# A minibinder against the Ebg operon repressor

Target, the Ebg operon repressor of Gammaproteobacteria, possibly a single domain of it: MTDNICFIDFHEPGSGYDAVDIDLARISKEIIDFYINQGVNRIGFIGGEDEPGKADIREVAFAEYGRLKQVVREEDIWRGGFSSSSGYELAKQMLAREDYPKALFVASDSIAIGVLRAIHERGLNIPQDISLISVNDIPTARFTFPPLSTVRIHSEMMGSQGVNLVYEKARDGRALPLLVFVPSKLKLRGTTR

Starting minibinder, 63 residues: MNYKLKITVRPKSDHSKVLAEKELILTPEELRQQQKATVSEEVGEAGDHAFLYLEITPVPDSN

In silico complex, binder last:
Amino acid sequence: MTDNICFIDFHEPGSGYDAVDIDLARISKEIIDFYINQGVNRIGFIGGEDEPGKADIREVAFAEYGRLKQVVREEDIWRGGFSSSSGYELAKQMLAREDYPKALFVASDSIAIGVLRAIHERGLNIPQDISLISVNDIPTARFTFPPLSTVRIHSEMMGSQGVNLVYEKARDGRALPLLVFVPSKLKLRGTTR
Amino acid sequence: MNYKLKITVRPKSDHSKVLAEKELILTPEELRQQQKATVSEEVGEAGDHAFLYLEITPVPDSN
């Protein structure tokens, strides 16, 4: 009997299981390219980690691609948790430096909420003094001040594709594991120029 | 033939843990309709912190 198992919002090469995921590495590169096309030459990253000591895929892709494009400095990568309180504290650390990046890739909207607060408390204007792009497009993203530029994740499609994969495998006996990437879309709002 | 759909939510930080678990017994038609909405809601609620593990097994028709 084959295992009729599918991961959603995760994939593990070699597991033998199906997966539906988002291509966070591609998303990260697209955000960097967006900034480069605007003439930005220094991008900072504020992110989280789920497993201590293991950088999130967004951070890894940011560092690797940003280094390749010569728009990233190692000192401009801040790592904490996937929470607004973490984003707030990390942004305060960034703003306390004499020199800091003015364009930010923030790993998630939750983190970005805290980052927005820290920038506002410093009396800085968004996007004029600091711009940022995050990921998820949570319902409150369009109601932040300014409304948050972020990458939309299509949760409904991810769920439906996951069920389709496990049902097909159970019904038809498919042996080969499948990985489906659901595309995402950058929603430009008020935190970018 | 009906199917048991098991939905398990696990932290990305520790795959040995289970945050939530749900089992549904569904017809093929229900699999196409109802479980998609339920699974989609769980995907949205998992956010950055968790992932879903879907497992399906056939169950014999009762009676």
């Amino acid at each position: 009997m084959t295992d009729n198992i599918c991961f959603i919002d995760f994939h593990e090469p070699g597991s033998g299981y199906d997966a539906v995921d988002i291509d966070l590495a591609r998303i990260s590169k697209e955000i960097i390219d967006f900034y480069i096309n605007q003439g930005v030459n220094r991008i900072g990253f504020i992110g989280g980690e789920d497993e201590p000591g293991k950088a999130d895929i967004r951070e890894v892709a940011f560092a690797e691609y940003g280094r390749l494009k010569q728009v990233v400095r190692e000192e401009d990568i801040w790592r904490g948790g996937f929470s607004s309180s973490s984003g707030y504290e990390l942004a305060k650390q960034m703003l306390a430096r004499e020199d800091y990046p003015k364009a930010l890739f923030v790993a998630s909207d939750s983190i970005a909420i805290g980052v927005l607060r820290a920038i506002h408390e410093r009396g800085l204007n968004i996007p004029q003094d600091i711009s940022l792009i995050s990921v998820n497009d949570i319902p409150t993203a369009r109601f932040t001040f300014p409304p948050l530029s972020t990458v939309r994740i299509h949760s409904e499609m991810m769920g439906s594709q996951g069920v389709n994969l496990v049902y097909e495998k159970a019904r038809d006996g498919r042996a080969l594991p499948l990985l489906v990437f659901v595309p995402s879309k950058l929603k430009l709002r008020g935190t970018t120029r | 033939m009906n199917y048991k759909l098991k939905i398990t939510v696990r932290p990305k930080s520790d795959h040995s843990k289970v945050l939530a678990e749900k089992e549904l017994i569904l017809t093929p038609e229900e699999l196409r309709q109802q479980q998609k909405a339920t699974v989609s809601e769980e995907v949205g609620e998992a956010g950055d912190h968790a992932f879903l593990y879907l497992e399906i097994t056939p169950v014999p028709d009762s009676n």

Let us begin with the site. The binder's third strand ran alongside the target strand spanning Asn4 to Ile8, joined to it by backbone hydrogen bonds. The binder's first helix lay against the target helix carrying Val163, Val166 and Tyr167, while its loops reached toward target Asp9, Asp50 and Phe82. Every structure and binding change we will consider was predicted by a computational model, and none was observed in an experiment.

## The loop at Asp9 and the paired strands

The first design combined Lys12Arg and Arg32Pro. Binder Lys12, in a loop, had formed a salt bridge with target Asp9 and a hydrogen bond to its backbone, while Arg32, in the helix, had only grazed target Tyr167. Predicted binding stayed about the same. Arg12 kept both links and added contact with target Asp50, and Pro32 brushed target Val163. One positive side chain apparently stood in for another. The starting sequence remained the parent, meaning the best design so far, from which the next was made.

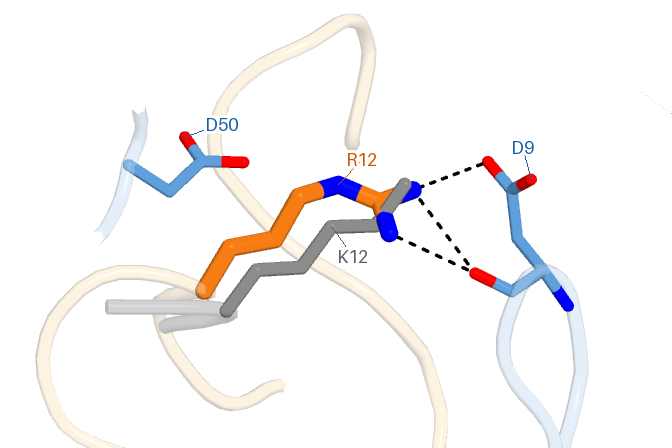
Lys12Arg is shown with the old side chain in gray, the new one in orange, and target Asp9 and Asp50 in blue. Throughout, dashed lines are the polar contacts of just the one model drawn; the text follows the consensus of the predictions, so the two can differ.

Next came Leu54Arg, in the binder's third strand. The leucine had paired its backbone with target Cys6 and rested its side chain against Ile8, Gly162, Val163 and Val166. Computed binding went down sharply, and the mutation was dropped. The variant could not be placed reliably on the target, so we have no new contacts to inspect. A long, charged side chain probably could not be buried in this nonpolar groove between strand and helix.

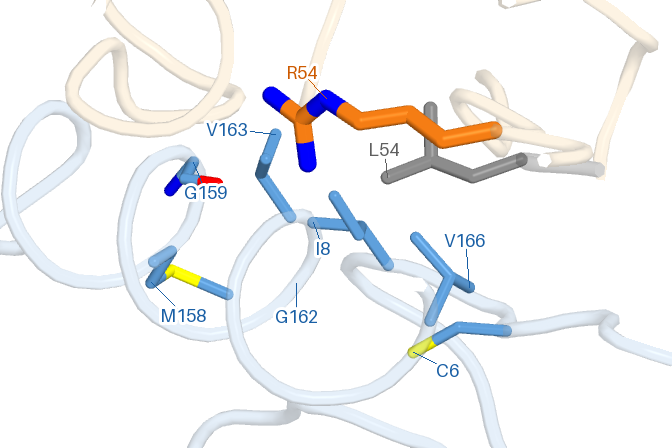
Leu54Arg is laid onto the parent's pose, with target Cys6, Ile8, Met158, Gly159, Gly162, Val163 and Val166.

One position back, Tyr53Gln replaced a ring that had lain against target Ile5 and Phe7. Predicted binding was stronger, and this design became the parent. Glutamine touched the same residues. Elsewhere, binder His49 lost contact with target Phe82, and binder Glu55 came near the similarly charged target Asp3. These contacts did not explain the gain, though they suggested that position 53 needed no aromatic ring.

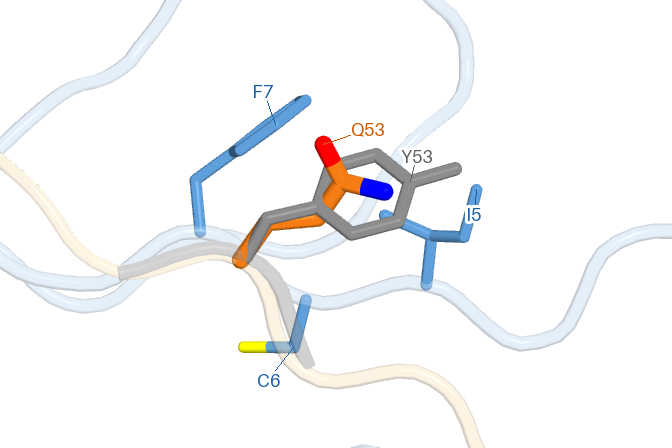
Tyr53Gln appears beside target Ile5, Cys6 and Phe7.

## The helix face and the loop at Phe82

In the binder's helix, Lys36 had leaned on target Ser160 and hydrogen-bonded to Asn164. Lys36Thr was predicted to be tolerated, with no advantage, so lysine stayed. The shorter threonine scarcely reached Ser160, and binder Val39 and Leu54 lost some contact with the target helix. Binder Leu31 and His49, however, gained contact with target Val163 and Phe82, respectively, which may have compensated.

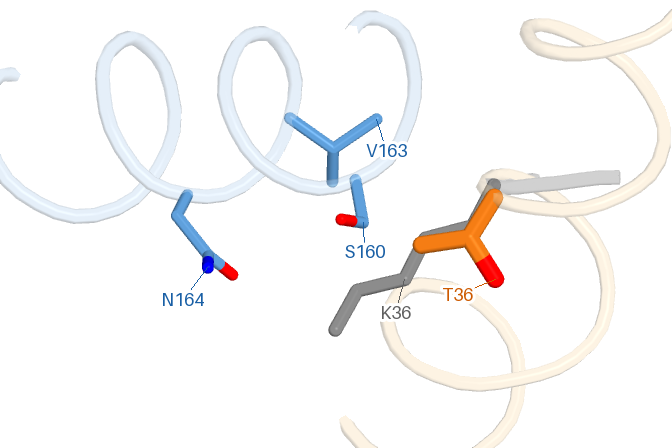
Lys36Thr is drawn with target Ser160, Val163 and Asn164.

Now consider Asp48Ser. This binder loop aspartate had made a salt bridge with target Arg58, hydrogen bonds with Ser108 and Asn136, and contact with Phe82. Computed binding hardly moved, and the parent was retained. Serine only skimmed target Asp50, Phe82 and Asn136. Perhaps the aspartate's polar bonds had done little more than repay the cost of taking a charge out of water.

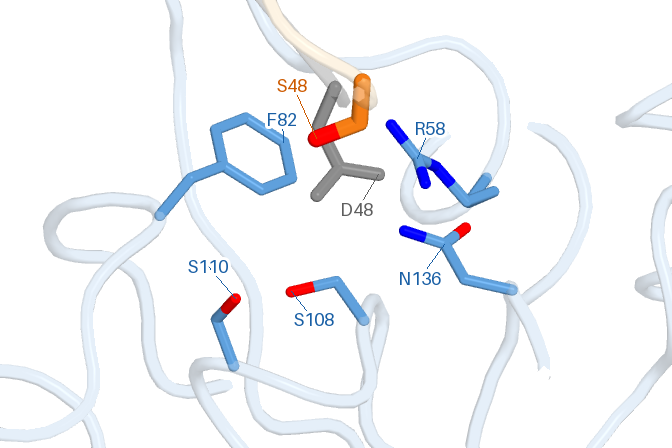
Asp48Ser is shown among target Arg58, Phe82, Ser108, Ser110 and Asn136.

## The strand's end and the loop before the strand

Gly44Ser and Ile56Leu arrived together. Binder Gly44, in the helix, had grazed target Ser155. Binder Ile56, in the strand, had paired its backbone with target Asn4 and nestled against Asn4, Val166 and Tyr167. The combination was computed to be favorable, and both mutations were carried forward.

Ser44 still only grazed Ser155, while Leu56 kept the backbone pairing and the Val166 contact. Binder Leu54 lost its own contact with Val166, but binder Tyr3, Pro28 and Leu31 now met target Ala170, Tyr167 and Val163, respectively. The binder may have settled better against the target helix, although we cannot credit either mutation alone.

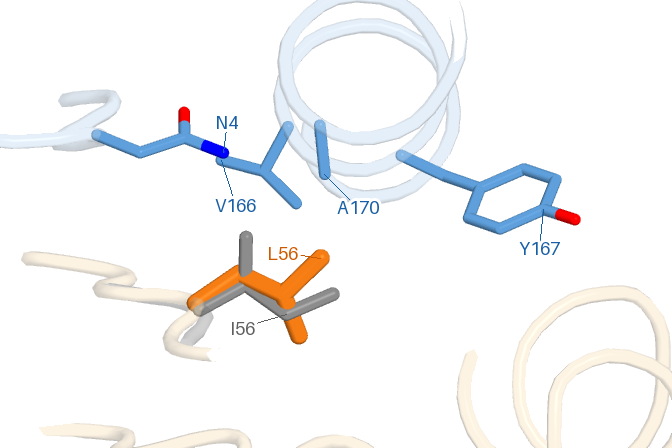
Ile56Leu appears with target Asn4, Val166, Tyr167 and Ala170.

Back in the loop, His49Leu changed a binder residue that by then only brushed target Asp50. Predicted binding was essentially unchanged, and histidine stayed. Leucine reached target Phe82, a natural partner for a nonpolar side chain, but binder Ser13 lost contact with Asp50, possibly offsetting any benefit.

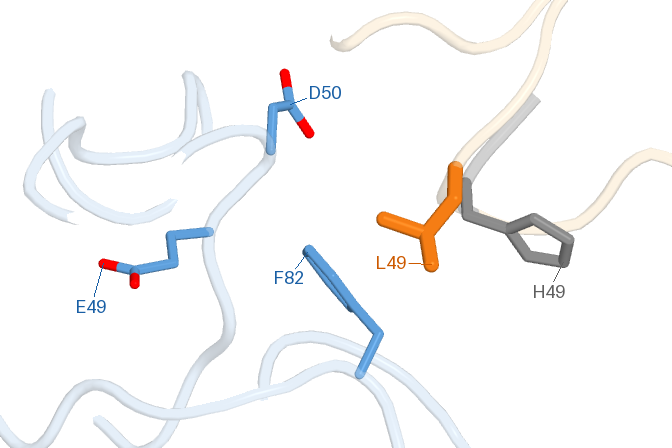
His49Leu is drawn beside target Glu49, Asp50 and Phe82.

Asp48Gly then removed the whole side chain that had engaged target Arg58, Phe82, Ser108 and Asn136. This too was predicted to be tolerated, without displacing the parent. Gly48 made only glancing contact with target Asp9, and the backbone of binder Gly47 gained a hydrogen bond to Asn136. Taken with the serine variant, this suggested that the aspartate's network contributed little on balance.

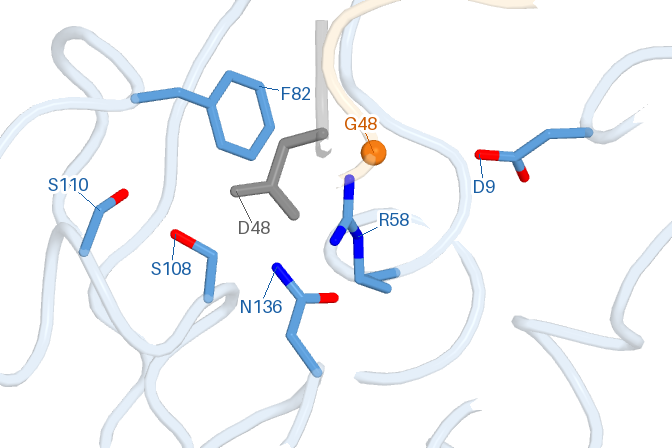
Asp48Gly is shown with target Asp9, Arg58, Phe82, Ser108, Ser110 and Asn136.

## The edges at Tyr167 and Asp3

Another design paired Arg32His with Leu56Phe. In this parent, binder Arg32 had lain against target Tyr167 and hydrogen-bonded to it, while binder Leu56 had paired with target Asn4 and touched Val166. Predicted binding was weaker, and neither mutation was kept.

His32 made no lasting contact with the target. Phe56 preserved the backbone pairing and touched target Asn4, Val166, Tyr167 and Ala170, but binder Tyr3 lost its contact with Tyr167. The larger ring may have crowded this corner, or histidine may have suited position 32 poorly. The paired mutations left that open.

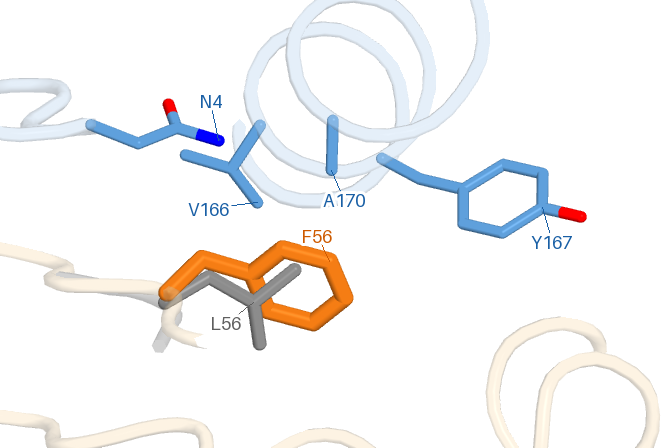
Leu56Phe appears among target Asn4, Val166, Tyr167 and Ala170.

On the binder's strand, Glu55 had rested on target Ile5, close to the negative charge of Asp3. With Glu55Gln, computed binding held steady, and the parent stood. Glutamine kept the Ile5 contact and removed the pairing of like charges, so any repulsion had probably been mild.

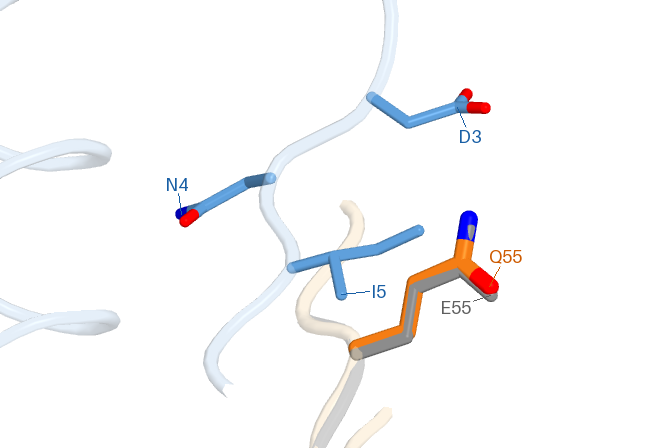
Glu55Gln is drawn with target Asp3, Asn4 and Ile5.

Glu55Tyr put a ring in place of that same glutamate beside target Ile5 and Asp3. It was computed to be neutral and was not retained. Tyrosine spread across target Asp3, Asn4 and Ile5, while binder Ser13 lost contact with target Asp50. Covering more of this edge seemed to be worth little.

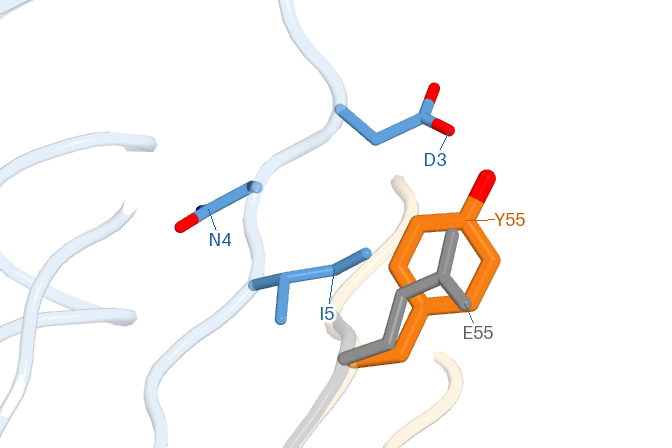
Glu55Tyr is shown beside target Asp3, Asn4 and Ile5.

Arg32Glu reversed the charge of the binder helix residue that had touched and hydrogen-bonded to target Tyr167. Predicted binding was neither clearly stronger nor weaker, so arginine remained. Glutamate lay against Tyr167 without the hydrogen bond, and binder Leu31 lost contact with target Val163. The bond thus appeared dispensable, making its loss alone an unlikely explanation for the earlier Arg32His and Leu56Phe result.

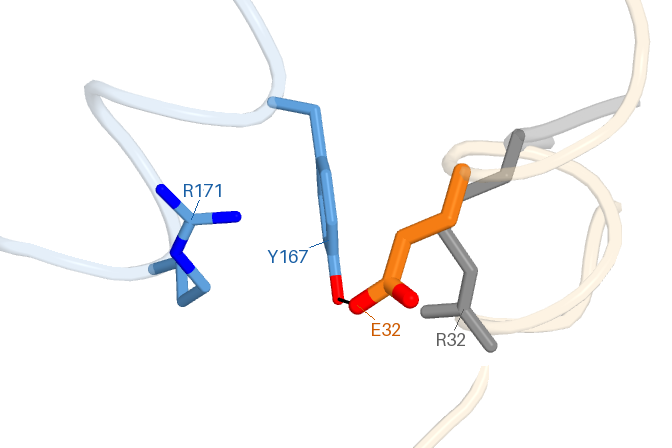
Arg32Glu appears with target Tyr167 and Arg171.

## The groove and its flanks

With Leu54Ile we return to the binder residue that had paired with target Cys6 and, in this parent, contacted Ile8, Gly162 and Val163. The mutation was predicted to be tolerated but no better, and leucine stayed. Isoleucine preserved those interactions and also fitted against target Cys6 and Val166. Set beside the arginine variant, this suggested that nonpolar character and moderate size mattered more than exact branching.

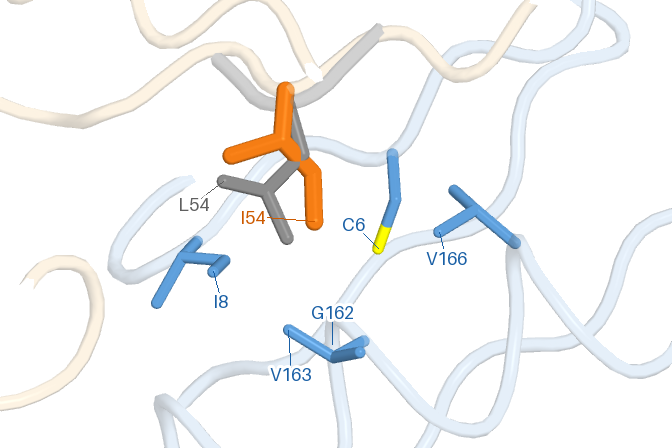
Leu54Ile is drawn among target Cys6, Ile8, Gly162, Val163 and Val166.

Gln35Gly took a side chain off the binder's helix, where glutamine had made only marginal contact with target Val163. Computed binding went up, and this design became the parent. Glycine was just as marginal a contact, but neighboring binder Lys36 gained a hydrogen bond to target Ser160, and binder Arg32 eased away from target Tyr167. Glycine usually destabilizes helices, yet here it may have allowed a small, useful adjustment in how the helix sat.

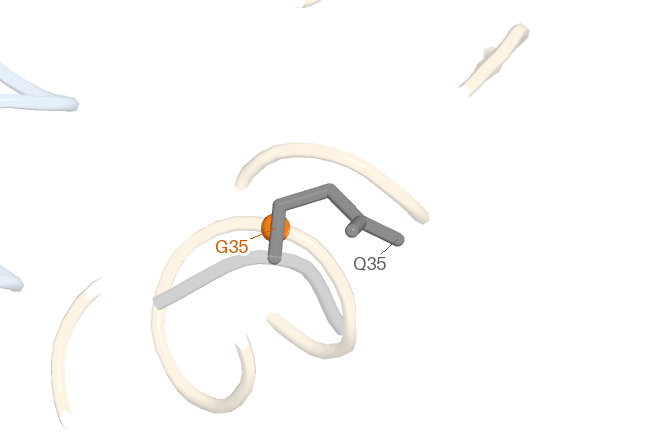
Gln35Gly is shown with no target residue near enough to be drawn.

Arg32Gln and Glu55Lys were then made together. Binder Arg32 had by now only grazed target Tyr167, and binder Glu55 had still rested on target Ile5 near Asp3. Computed binding stayed level, and the parent was kept. Gln32 brushed target Asn164 and Tyr167, while Lys55 held on to Ile5 and formed a salt bridge with Asp3. Water may have screened charges at this edge, which would fit the similar results for glutamate, glutamine, tyrosine and lysine.

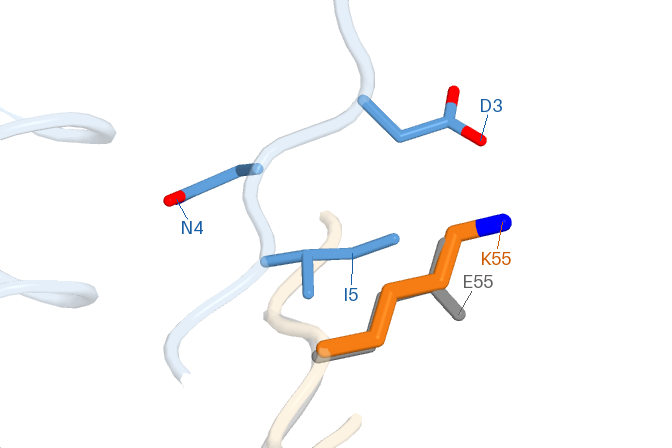
Glu55Lys appears beside target Asp3, Asn4 and Ile5.

## The whole interface

The best design overall carried Gln35Gly, Gly44Ser, Tyr53Gln and Ile56Leu. Its predicted binding was far stronger than that of the start, and its interface was modelled with confidence.

Its sequence: MNYKLKITVRPKSDHSKVLAEKELILTPEELRQQGKATVSEEVSEAGDHAFLQLELTPVPDSN

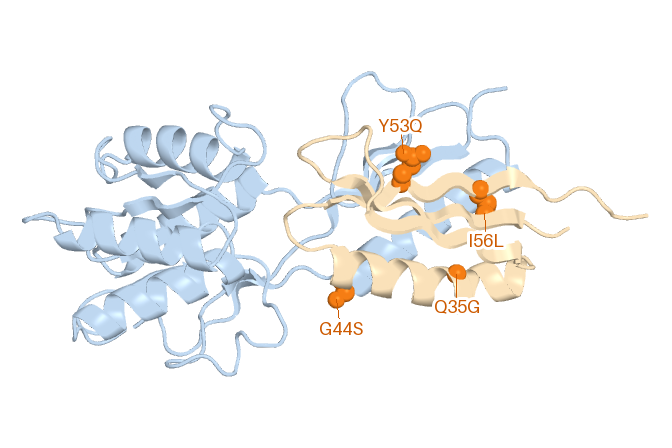
The final complex is shown with the target in pale blue, the binder in pale orange, and side chains that differ from the start as orange spheres.

So what did this target want from a binder? The predictions favored backbone pairing of binder positions 52, 54 and 56 with target Ile8, Cys6 and Asn4, supported by medium-sized nonpolar side chains. Position 54 accepted leucine or isoleucine, and leucine at 56 was favored in combination with Ser44. Binder Leu31, Val39 and Val43 lined the target helix, with the rings of Tyr3 and Phe51 supplying further contact, though none of these was varied. Glutamine was preferred over tyrosine at 53, and glycine over glutamine at 35, for less certain reasons.

The predictions were more permissive around the polar margins. Binder positions 12, 36, 48, 49 and 55 accepted the substitutions tried, and neither losing a salt bridge at 48 nor gaining one at 55 made a clear difference. What they disfavored was arginine in the groove at 54 and, less certainly because it came with His32, a bulky ring at 56. Above all, they favored a paired strand with compact nonpolar side chains seated between the target's strand and helix.